The surface this binder had to recognise poses a mixed chemical problem. Greasy isoleucines lie beside two exposed glutamates, a pair of aromatic rings and a stretch of polar backbone, so one small protein must bury hydrophobic side chains, answer negative charge and satisfy hydrogen-bonding groups within a few turns of helix. The target was Cmr5 from Pseudothermotoga hypogea, a protein of the type III-B CRISPR RNA-targeting complex.

The target sequence was: MRNLELEMARRAMEKVKEVANEAQSKQEYLTLARKLGSMIIQNGLIGTIAYLKNKSQGSVILGHLNELVSQQIPVDISKPESVPERDYFKVQAVALEASKWLKRYAEILLKE

The binder was a minibinder of 63 residues, and its starting sequence was: MSKKEKVERLIRLVIIYLKHQLYYYFYLFKKKGKGGKKEEEEIIEIMRQRFFQNLKNIIILLN

Predicted structure:
Amino acid sequence: MRNLELEMARRAMEKVKEVANEAQSKQEYLTLARKLGSMIIQNGLIGTIAYLKNKSQGSVILGHLNELVSQQIPVDISKPESVPERDYFKVQAVALEASKWLKRYAEILLKE
Amino acid sequence: MSKKEKVERLIRLVIIYLKHQLYYYFYLFKKKGKGGKKEEEEIIEIMRQRFFQNLKNIIILLN
């Protein structure tokens, strides 16, 4: 797909809109979305996934991240042991790009 | 896949990334004319801290 970036952006907006409709979860999601990209860069994809699974809204944003990544690479990052070693940097790069879209829409749609 | 096998696989992926990151920072230091033993030691310590944080999180994830 020539416009994979636009499709990822559209899907990211859809997922963040779903969060916007739940007032109780908005601020934790926004906090995580702001940190997501830097966590991936600093600690790597595996460490980020493990961190997110230990947070109450972390599973939500991990699910969104997984959906965005799986549109481009047939992988389930919620099971990080399933990520092939030969595809690791590719999966991480796509996840990083997805995190940028999630952050952008979280800042637009979820800030107070 | 057993819990032990999952832990071992996740640790290998963590090492792959942190090792790449370490070499990338050393490359940038050399290219910019920066980087003495003190700066290299600081980066190594940061990578060690990140490795152990990742290990702790992997253990929590799989328990």
């Amino acid at each position: 797909m020539r416009n994979l970036e636009l499709e990822m952006a559209r899907r990211a907006m859809e997922k963040v809109k779903e969060v916007a409709n739940e007032a109780q979860s908005k601020q934790e999601y926004l906090t995580l979305a702001r940190k997501l990209g830097s966590m991936i860069i600093q600690n790597g994809l595996i460490g980020t996934i493990a961190y997110l699974k230990n947070k109450s809204q972390g599973s939500v944003i991990l699910g969104h991240l997984n959906e965005l990544v799986s549109q481009q690479i047939p992988v389930d990052i919620s099971k990080p042991e399933s990520v092939p070693e030969r595809d690791y940097f590719k999966v991480q790069a796509v996840a990083l790009e997805a995190s940028k879209w999630l952050k952008r829409y979280a800042e637009i749609l979820l800030k107070e | 896949m057993s819990k032990k096998e999952k832990v071992e696989r996740l640790i290998r992926l963590v090492i792959i990334y942190l090792k790449h990151q370490l070499y990338y920072y050393f490359y940038l230091f050399k290219k910019k004319g920066k980087g003495g033993k003190k700066e290299e030691e600081e980066i190594i310590e940061i990578m060690r801290q990140r490795f152990f944080q990742n290990l702790k999180n992997i253990i929590i994830l799989l328990n």

Every structure and every outcome described here was computed by a model, not measured, and whether any of these designs really binds is unknown.

The target site was built from the helical residues Ile40 to Ala50, with Lys53 and Asn54 beyond them, and from a second region running from Pro80 through Glu81, Glu85, Tyr88 and Phe89 to Gln92. The binder's first helix lay across both regions. Its Lys6, Arg9 and Arg12 faced the glutamates, its Leu10, Leu13, Val14 and Ile16 supplied hydrophobic contact, and its Tyr17, His20 and Gln21 continued towards the aromatic and polar end. The second helix contributed Arg50, Asn54, Asn57, Ile58 and Leu61, mostly against the target's Gln42 to Lys53.

The first step tested L10E, on the binder's first helix. This mutation was best thought of as a severe downgrade to predicted binding, and the starting design was kept. Leu10 had packed against the target's Ile46, Pro80 and Glu81; with glutamate there, the model no longer settled on a placement for the binder. A likely reason is charge, since the mutation set a second acid beside Glu81 and removed a hydrophobic side chain.

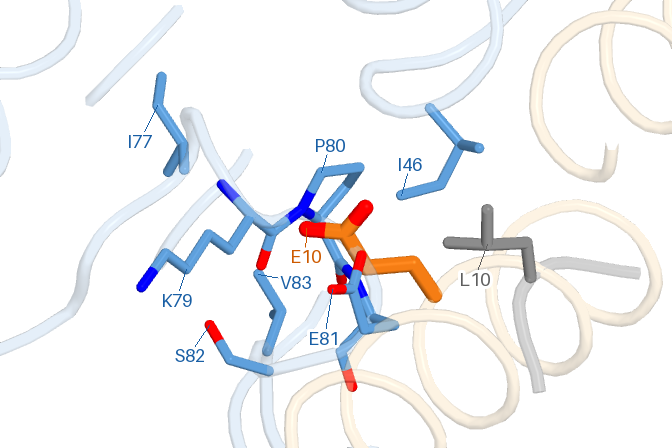
Close-up of L10E laid onto the earlier design's pose, with the old side chain in gray, the new one in orange and target residues including Ile46, Pro80 and Glu81 in blue. The close-ups each come from a single predicted structure, whose polar contacts are dashed; the discussion ignores those that don't recur across predictions.

The next step tested L13I, one turn further along the same helix. The expected effect on affinity was detrimental, and the best design so far stayed unchanged. Ile13 still touched Ile46, Glu85 and Tyr88 of the target, as Leu13 had. Elsewhere, the binder's Met1 and Arg9 lost their packing on Glu81 and Arg12 lost its packing on Glu85, while Leu61 gained contact with Pro80. Because the two side chains are equally greasy and equal in size, the difference probably lay in their shape.

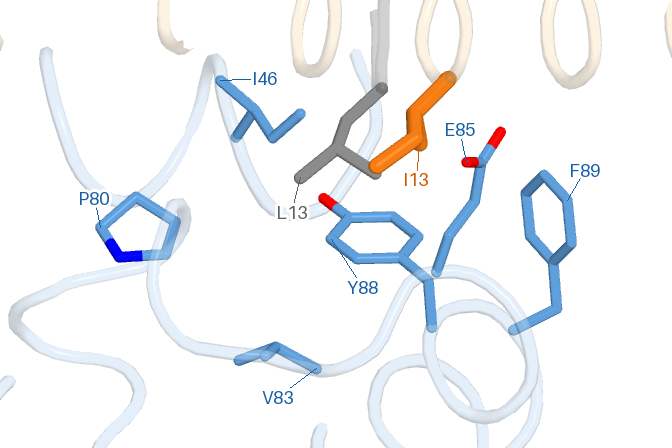
Close-up of L13I, with target residues including Ile46, Glu85 and Tyr88.

L13F was then tried at the same position. Here the mutation lowered predicted binding sharply, and it was not carried forward. Leu13 had filled the space between Ile46, Glu85 and Tyr88, and with phenylalanine the model found no pose it could trust. The ring was probably too bulky for that space, although the absence of a reliable pose prevents a direct reading of its contacts.

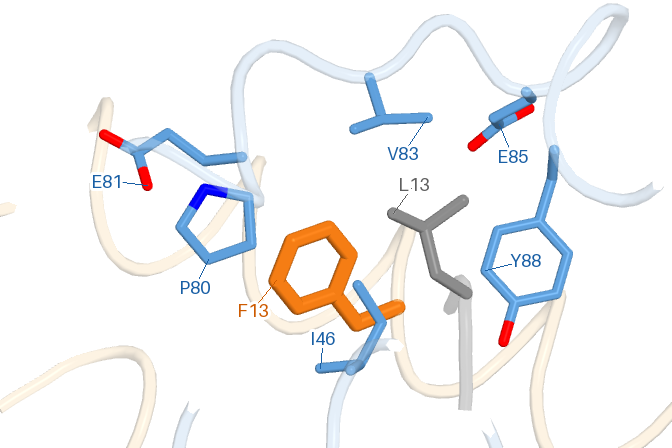
Close-up of L13F laid onto the earlier design's pose, with target residues including Ile46, Glu85 and Tyr88.

Two mutations were then made together, H20L and Q21I, on neighbouring residues of the first helix. When the pair was introduced into the best design so far, predicted binding to the target declined greatly, and both were dropped. His20 had packed on the target's Phe89, while the side chain of Gln21 had hydrogen-bonded to the backbone of Ile41. Isoleucine cannot make that hydrogen bond, which may have contributed, but the step could not divide the blame between the two changes.

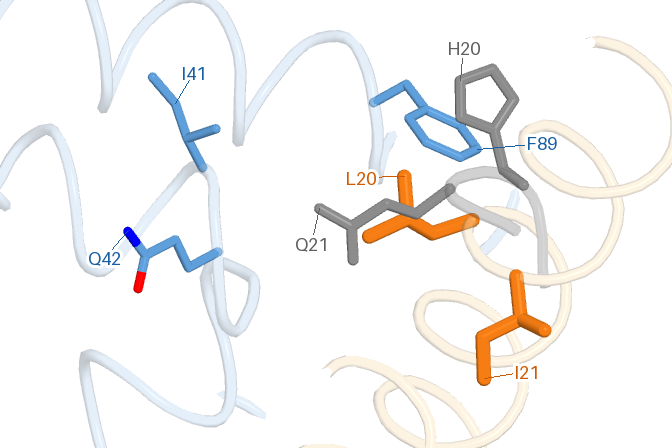
Close-up of H20L and Q21I laid onto the earlier design's pose, with Ile41, Gln42 and Phe89 of the target.

R9L was evaluated next, near the start of the first helix. This binder was predicted to bind far more weakly than the best design so far, which remained in place. Arg9 had packed on the target's Glu81 and used its side chain to hydrogen-bond to that residue's backbone. Leucine offers neither a positive charge nor a hydrogen bond, a plausible reason why the model lost confidence in the complex.

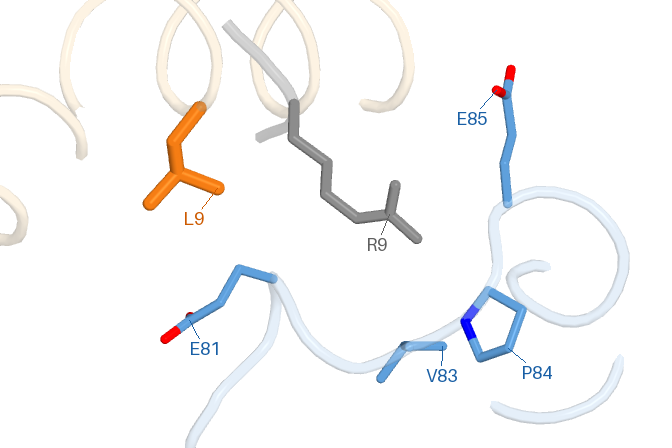
Close-up of R9L, with Glu81, Val83, Pro84 and Glu85 of the target.

The following step tested Y17F, in the middle of the first helix. The mutation could be thought of as an upgrade to predicted binding, and it was carried forward into a new best design. Tyr17 had hydrogen-bonded through its side chain to the backbone of Ile41 and packed on several target residues. Phe17 gave up that bond and the contacts with Ile41 and Phe89, but kept those with Asn43, Gly44, Tyr88 and Gln92 and added Gln42. The binder's Gln21 also gained a hydrogen bond to the backbone of Gln42. The aromatic ring apparently mattered more here than the hydroxyl group.

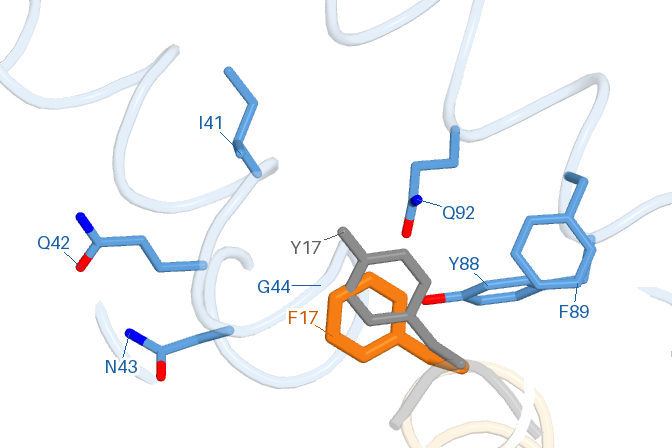
Close-up of Y17F, with target residues including Gln42, Asn43, Gly44, Tyr88 and Gln92.

Q49R came next, on the second helix. No effect on affinity was expected, and glutamine was retained. Neither side chain made a steady contact with the target, which fits the indifference of the prediction even to an added positive charge.

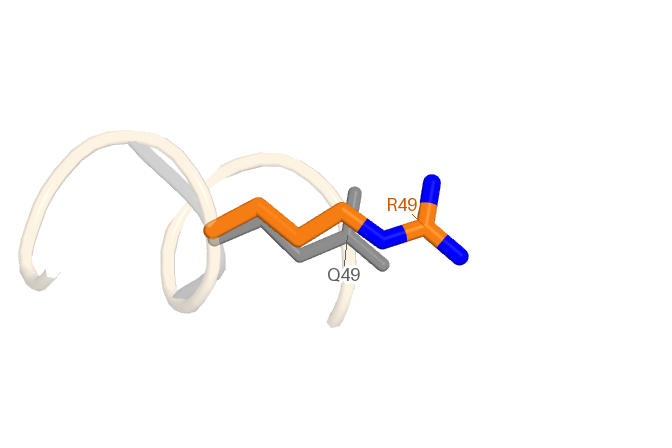
Close-up of Q49R, with no target residue close enough to be drawn.

Q21N then shortened a side chain on the first helix while keeping its amide. Here the mutation lowered predicted binding severely, so Gln21 stayed. In the best design so far, Gln21 hydrogen-bonded to the backbone of both Ile41 and Gln42; with asparagine, no dependable pose emerged. The shorter side chain probably could not reach as well, which would make length as important as polarity at this position.

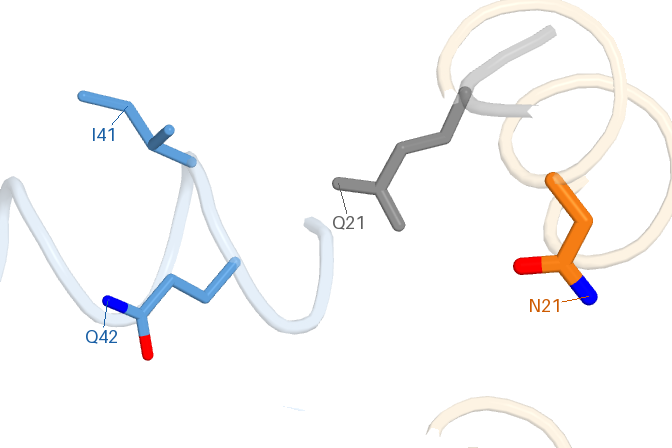
Close-up of Q21N laid onto the earlier design's pose, with Ile41 and Gln42 of the target.

The next step tested R50K, on the second helix. When it was introduced into the best design so far, predicted binding to the target improved, and the lysine was kept. Like Arg50, Lys50 hydrogen-bonded through its side chain to the backbone of Gln42, though it no longer packed on that residue. Ile60 gained contact with Ala50 and Leu61 with Ile49, while Leu10 lost Ile46 and Asn54 lost its hydrogen bonds to the backbone of Asn43 and Gly47. With gains and losses so mixed, the contacts did not clearly explain the improvement.

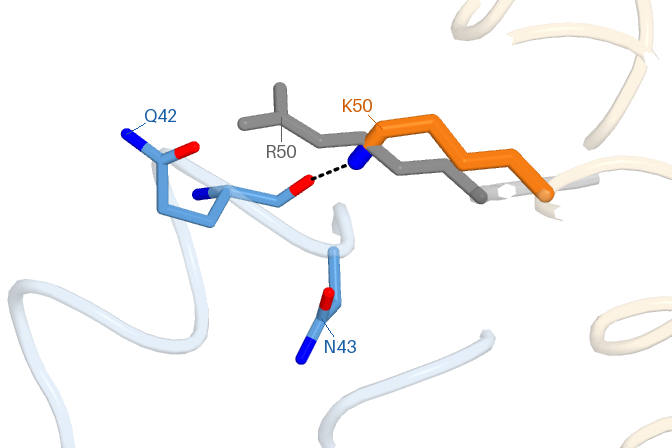
Close-up of R50K, with Gln42 and Asn43 of the target.

I16L and N57D were then evaluated together, one on each helix. This binder was predicted to bind far more weakly than the best design so far, and neither mutation was kept. The whole pose shifted. Residue 16 exchanged Glu85 and Phe89 for Ile46 while keeping Tyr88, and residue 57 still packed on Ala50. Arg9 gained a salt bridge with Glu81, but Met1 and Lys6 lost their packing there and Leu10 lost Pro80. The contacts alone did not show which mutation was responsible.

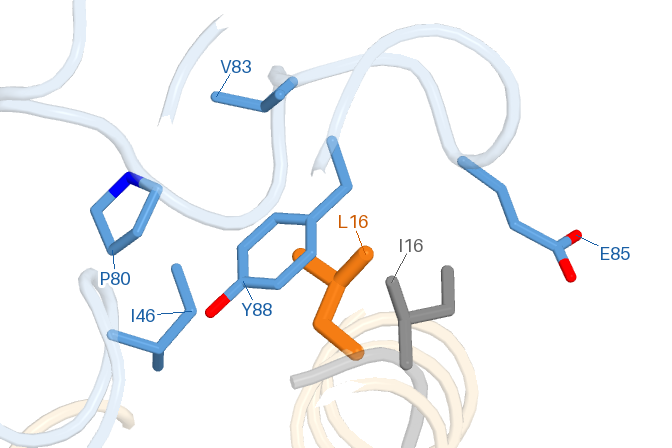
Close-up of I16L with the old binder laid onto the new pose, showing Ile46, Pro80, Val83, Glu85 and Tyr88 of the target.

Another pair followed, Y24Q on the first helix and N54Q on the second. Together they could be thought of as an upgrade to predicted binding, and both were carried forward. Residue 24 had no steady target contact before or after. Asn54 had made only slight contact with Ile46 and Gly47, whereas Gln54 hydrogen-bonded through its side chain to the backbone of Asn43. Its extra length may have helped, but the two mutations were not separated. Nearby, Asn57 gained packing on Gly47 and Ile60 gained contact with Lys53, including a hydrogen bond from its own backbone, while Lys50 lost its bond to Gln42.

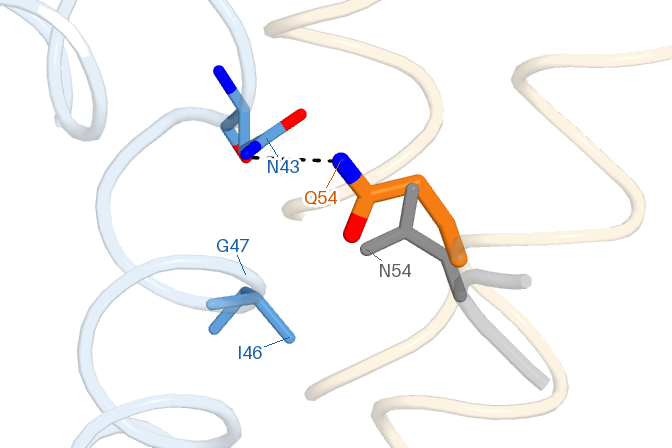
Close-up of N54Q, with Asn43, Ile46 and Gly47 of the target.

H20N was tested next, on the first helix. No effect on affinity was expected, and histidine remained. Both His20 and Asn20 packed on the target's Phe89, so a smaller polar side chain seemed to serve there as well as the aromatic one.

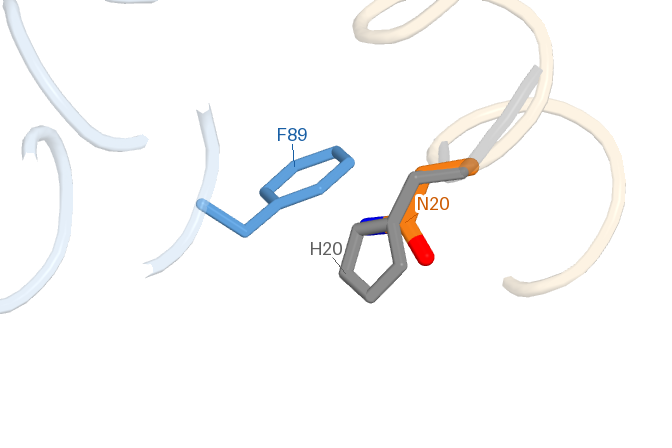
Close-up of H20N, with Phe89 of the target.

Y23K followed, further along the same helix. Here the mutation kept predicted binding steady, and the best design so far was unchanged. Neither tyrosine nor lysine had a steady contact with the target, so even this large change in character had little to act on.

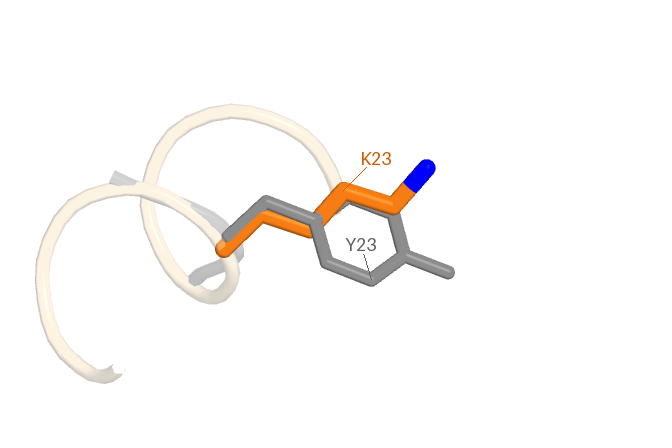
Close-up of Y23K, with no target residue close enough to be drawn.

I16L was then tried alone. When it was introduced into the best design so far, predicted binding held steady, and isoleucine was kept. Leu16 packed on Glu85, Tyr88 and Phe89 just as Ile16 had. This cast suspicion for the earlier failure on N57D, or on the pairing itself, although the surrounding design had changed in the meantime.

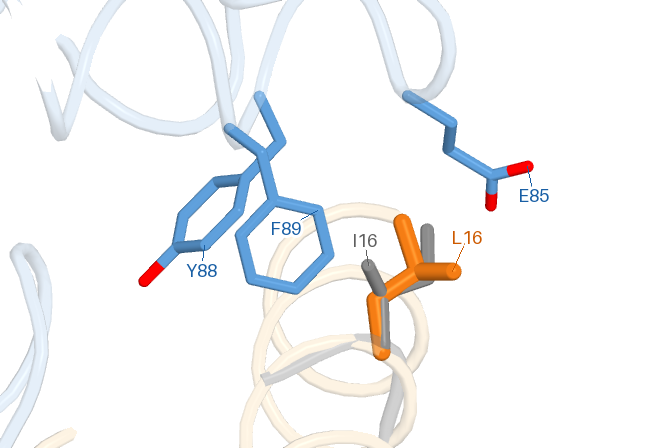
Close-up of I16L, with Glu85, Tyr88 and Phe89 of the target.

N63D was evaluated at the binder's C-terminal end. This binder was predicted to bind as strongly as the best design so far, which was retained. Asn63 had only brushed against the target's Lys53, while Asp63 hydrogen-bonded to it through its backbone. Neither that bond nor the added negative charge near a lysine brought a predicted gain.

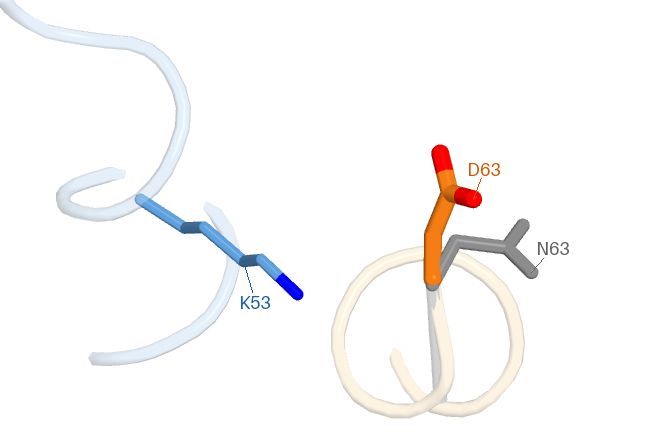
Close-up of N63D, with Lys53 of the target.

The next step tested L22K, on the first helix. It could be thought of as a neutral edit for predicted binding, and leucine stayed. Position 22 made no steady target contact with either side chain, so the exchange of a greasy residue for a charged one left the interface largely unaffected.

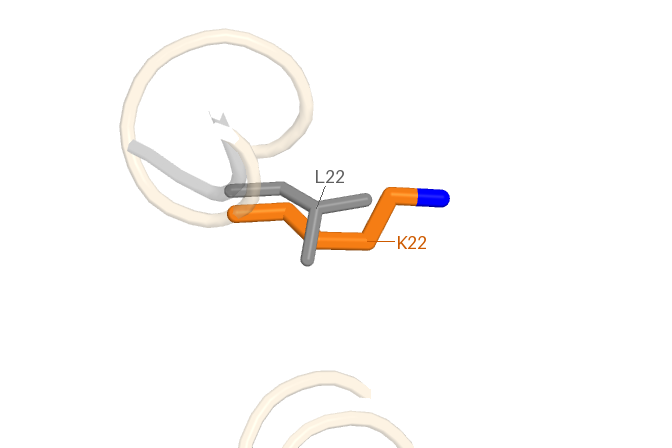
Close-up of L22K, with no target residue close enough to be drawn.

R48K was tried on the second helix. No effect on affinity was expected, and arginine was kept. The positive charge was preserved and neither side chain steadily touched the target. Ile60 lost its packing on Lys53, apparently without consequence for the prediction.

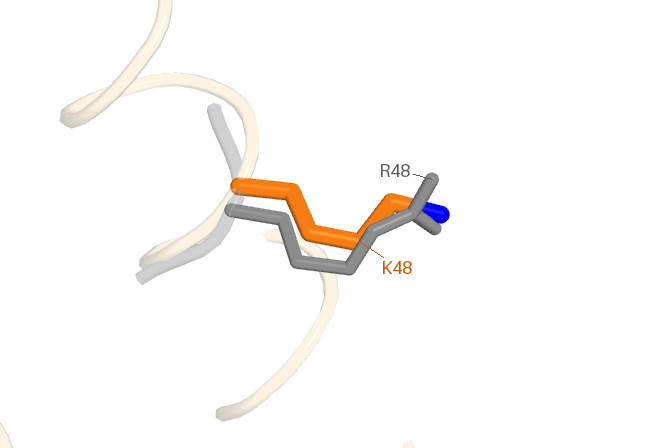
Close-up of R48K, with no target residue close enough to be drawn.

K37E reversed a charge on the same helix. Here the mutation kept predicted binding steady, and lysine was retained. With no steady target contact before or after, position 37 was probably too remote for the reversal to matter.

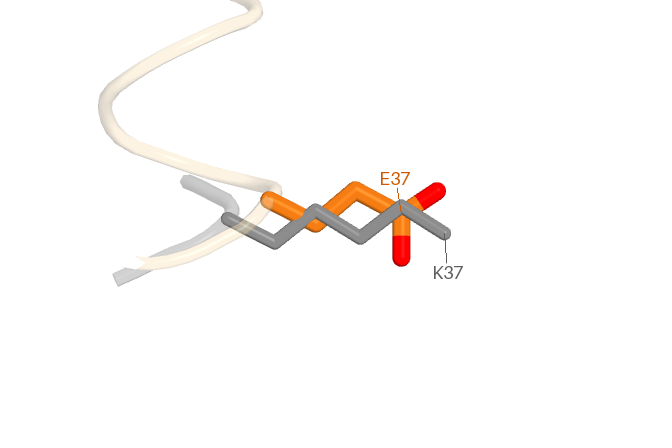
Close-up of K37E, with no target residue close enough to be drawn.

I60F enlarged a hydrophobic side chain near the end of the second helix. When it was introduced into the best design so far, predicted binding held steady, and isoleucine was kept. Phe60 still packed on Ala50 and Lys53 and added Asn54, but Asn57 lost Gly47 and the backbone of Leu61 lost its hydrogen bond to Lys53. These exchanges may have offset one another.

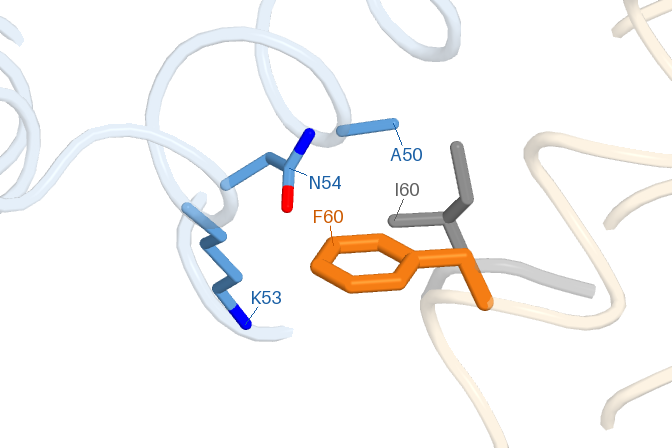
Close-up of I60F, with Ala50, Lys53 and Asn54 of the target.

The overall best was therefore the design carrying Y17F, R50K, Y24Q and N54Q, which was predicted to bind far better than the starting one.

Its sequence was: MSKKEKVERLIRLVIIFLKHQLYQYFYLFKKKGKGGKKEEEEIIEIMRQKFFQQLKNIIILLN

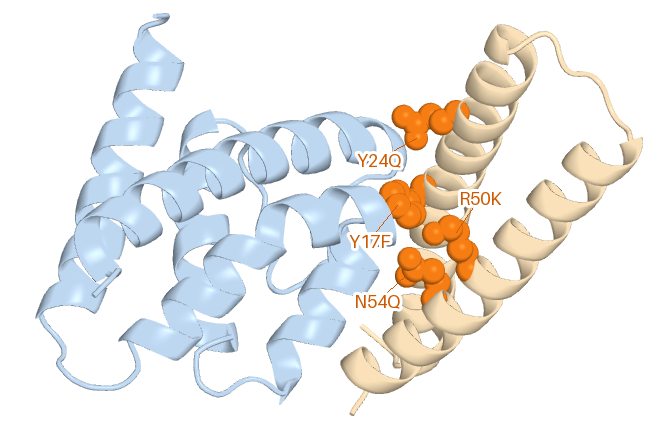
The whole final complex, with the target in pale blue, the binder in pale orange and the side chains that differ from the start shown as orange spheres.

Taken together, the predictions favored a binder whose first helix carried most of the interface. Against Glu81 they favored a positive, hydrogen-bonding side chain at position 9 and a hydrophobic one at position 10, where an added acid was strongly disfavored. Arg12, never varied, kept a salt bridge with Glu85 in the final model. Between Ile46, Glu85 and Tyr88, position 13 favored leucine over both isoleucine and phenylalanine, so hydrophobicity alone was not enough. Position 16 accepted either isoleucine or leucine.

At the aromatic and polar end, position 17 favored a phenylalanine ring without the hydroxyl, and position 21 favored glutamine, long enough to hydrogen-bond to the backbone near Ile41 and Gln42. Position 20 tolerated histidine or asparagine against Phe89; leucine there was tested only alongside the loss of Gln21, so its own effect remains open.

On the second helix, lysine was favored over arginine at position 50, for reasons the contacts left unclear. Glutamine at position 54 was a promising partner for the backbone of Asn43, though its benefit was never separated from that of Y24Q. Aspartate at position 57 deserves caution, not a firm verdict. Position 60 accepted isoleucine or phenylalanine against Ala50 and Lys53. Single mutations at positions 22, 23, 37, 48 and 49, which lacked steady target contact, changed little. The predictions thus favored keeping the first helix's charged, hydrophobic and hydrogen-bonding residues matched to their partners, and avoiding acids beside Glu81, poorly shaped side chains at position 13 and shortened or greasy replacements for Gln21.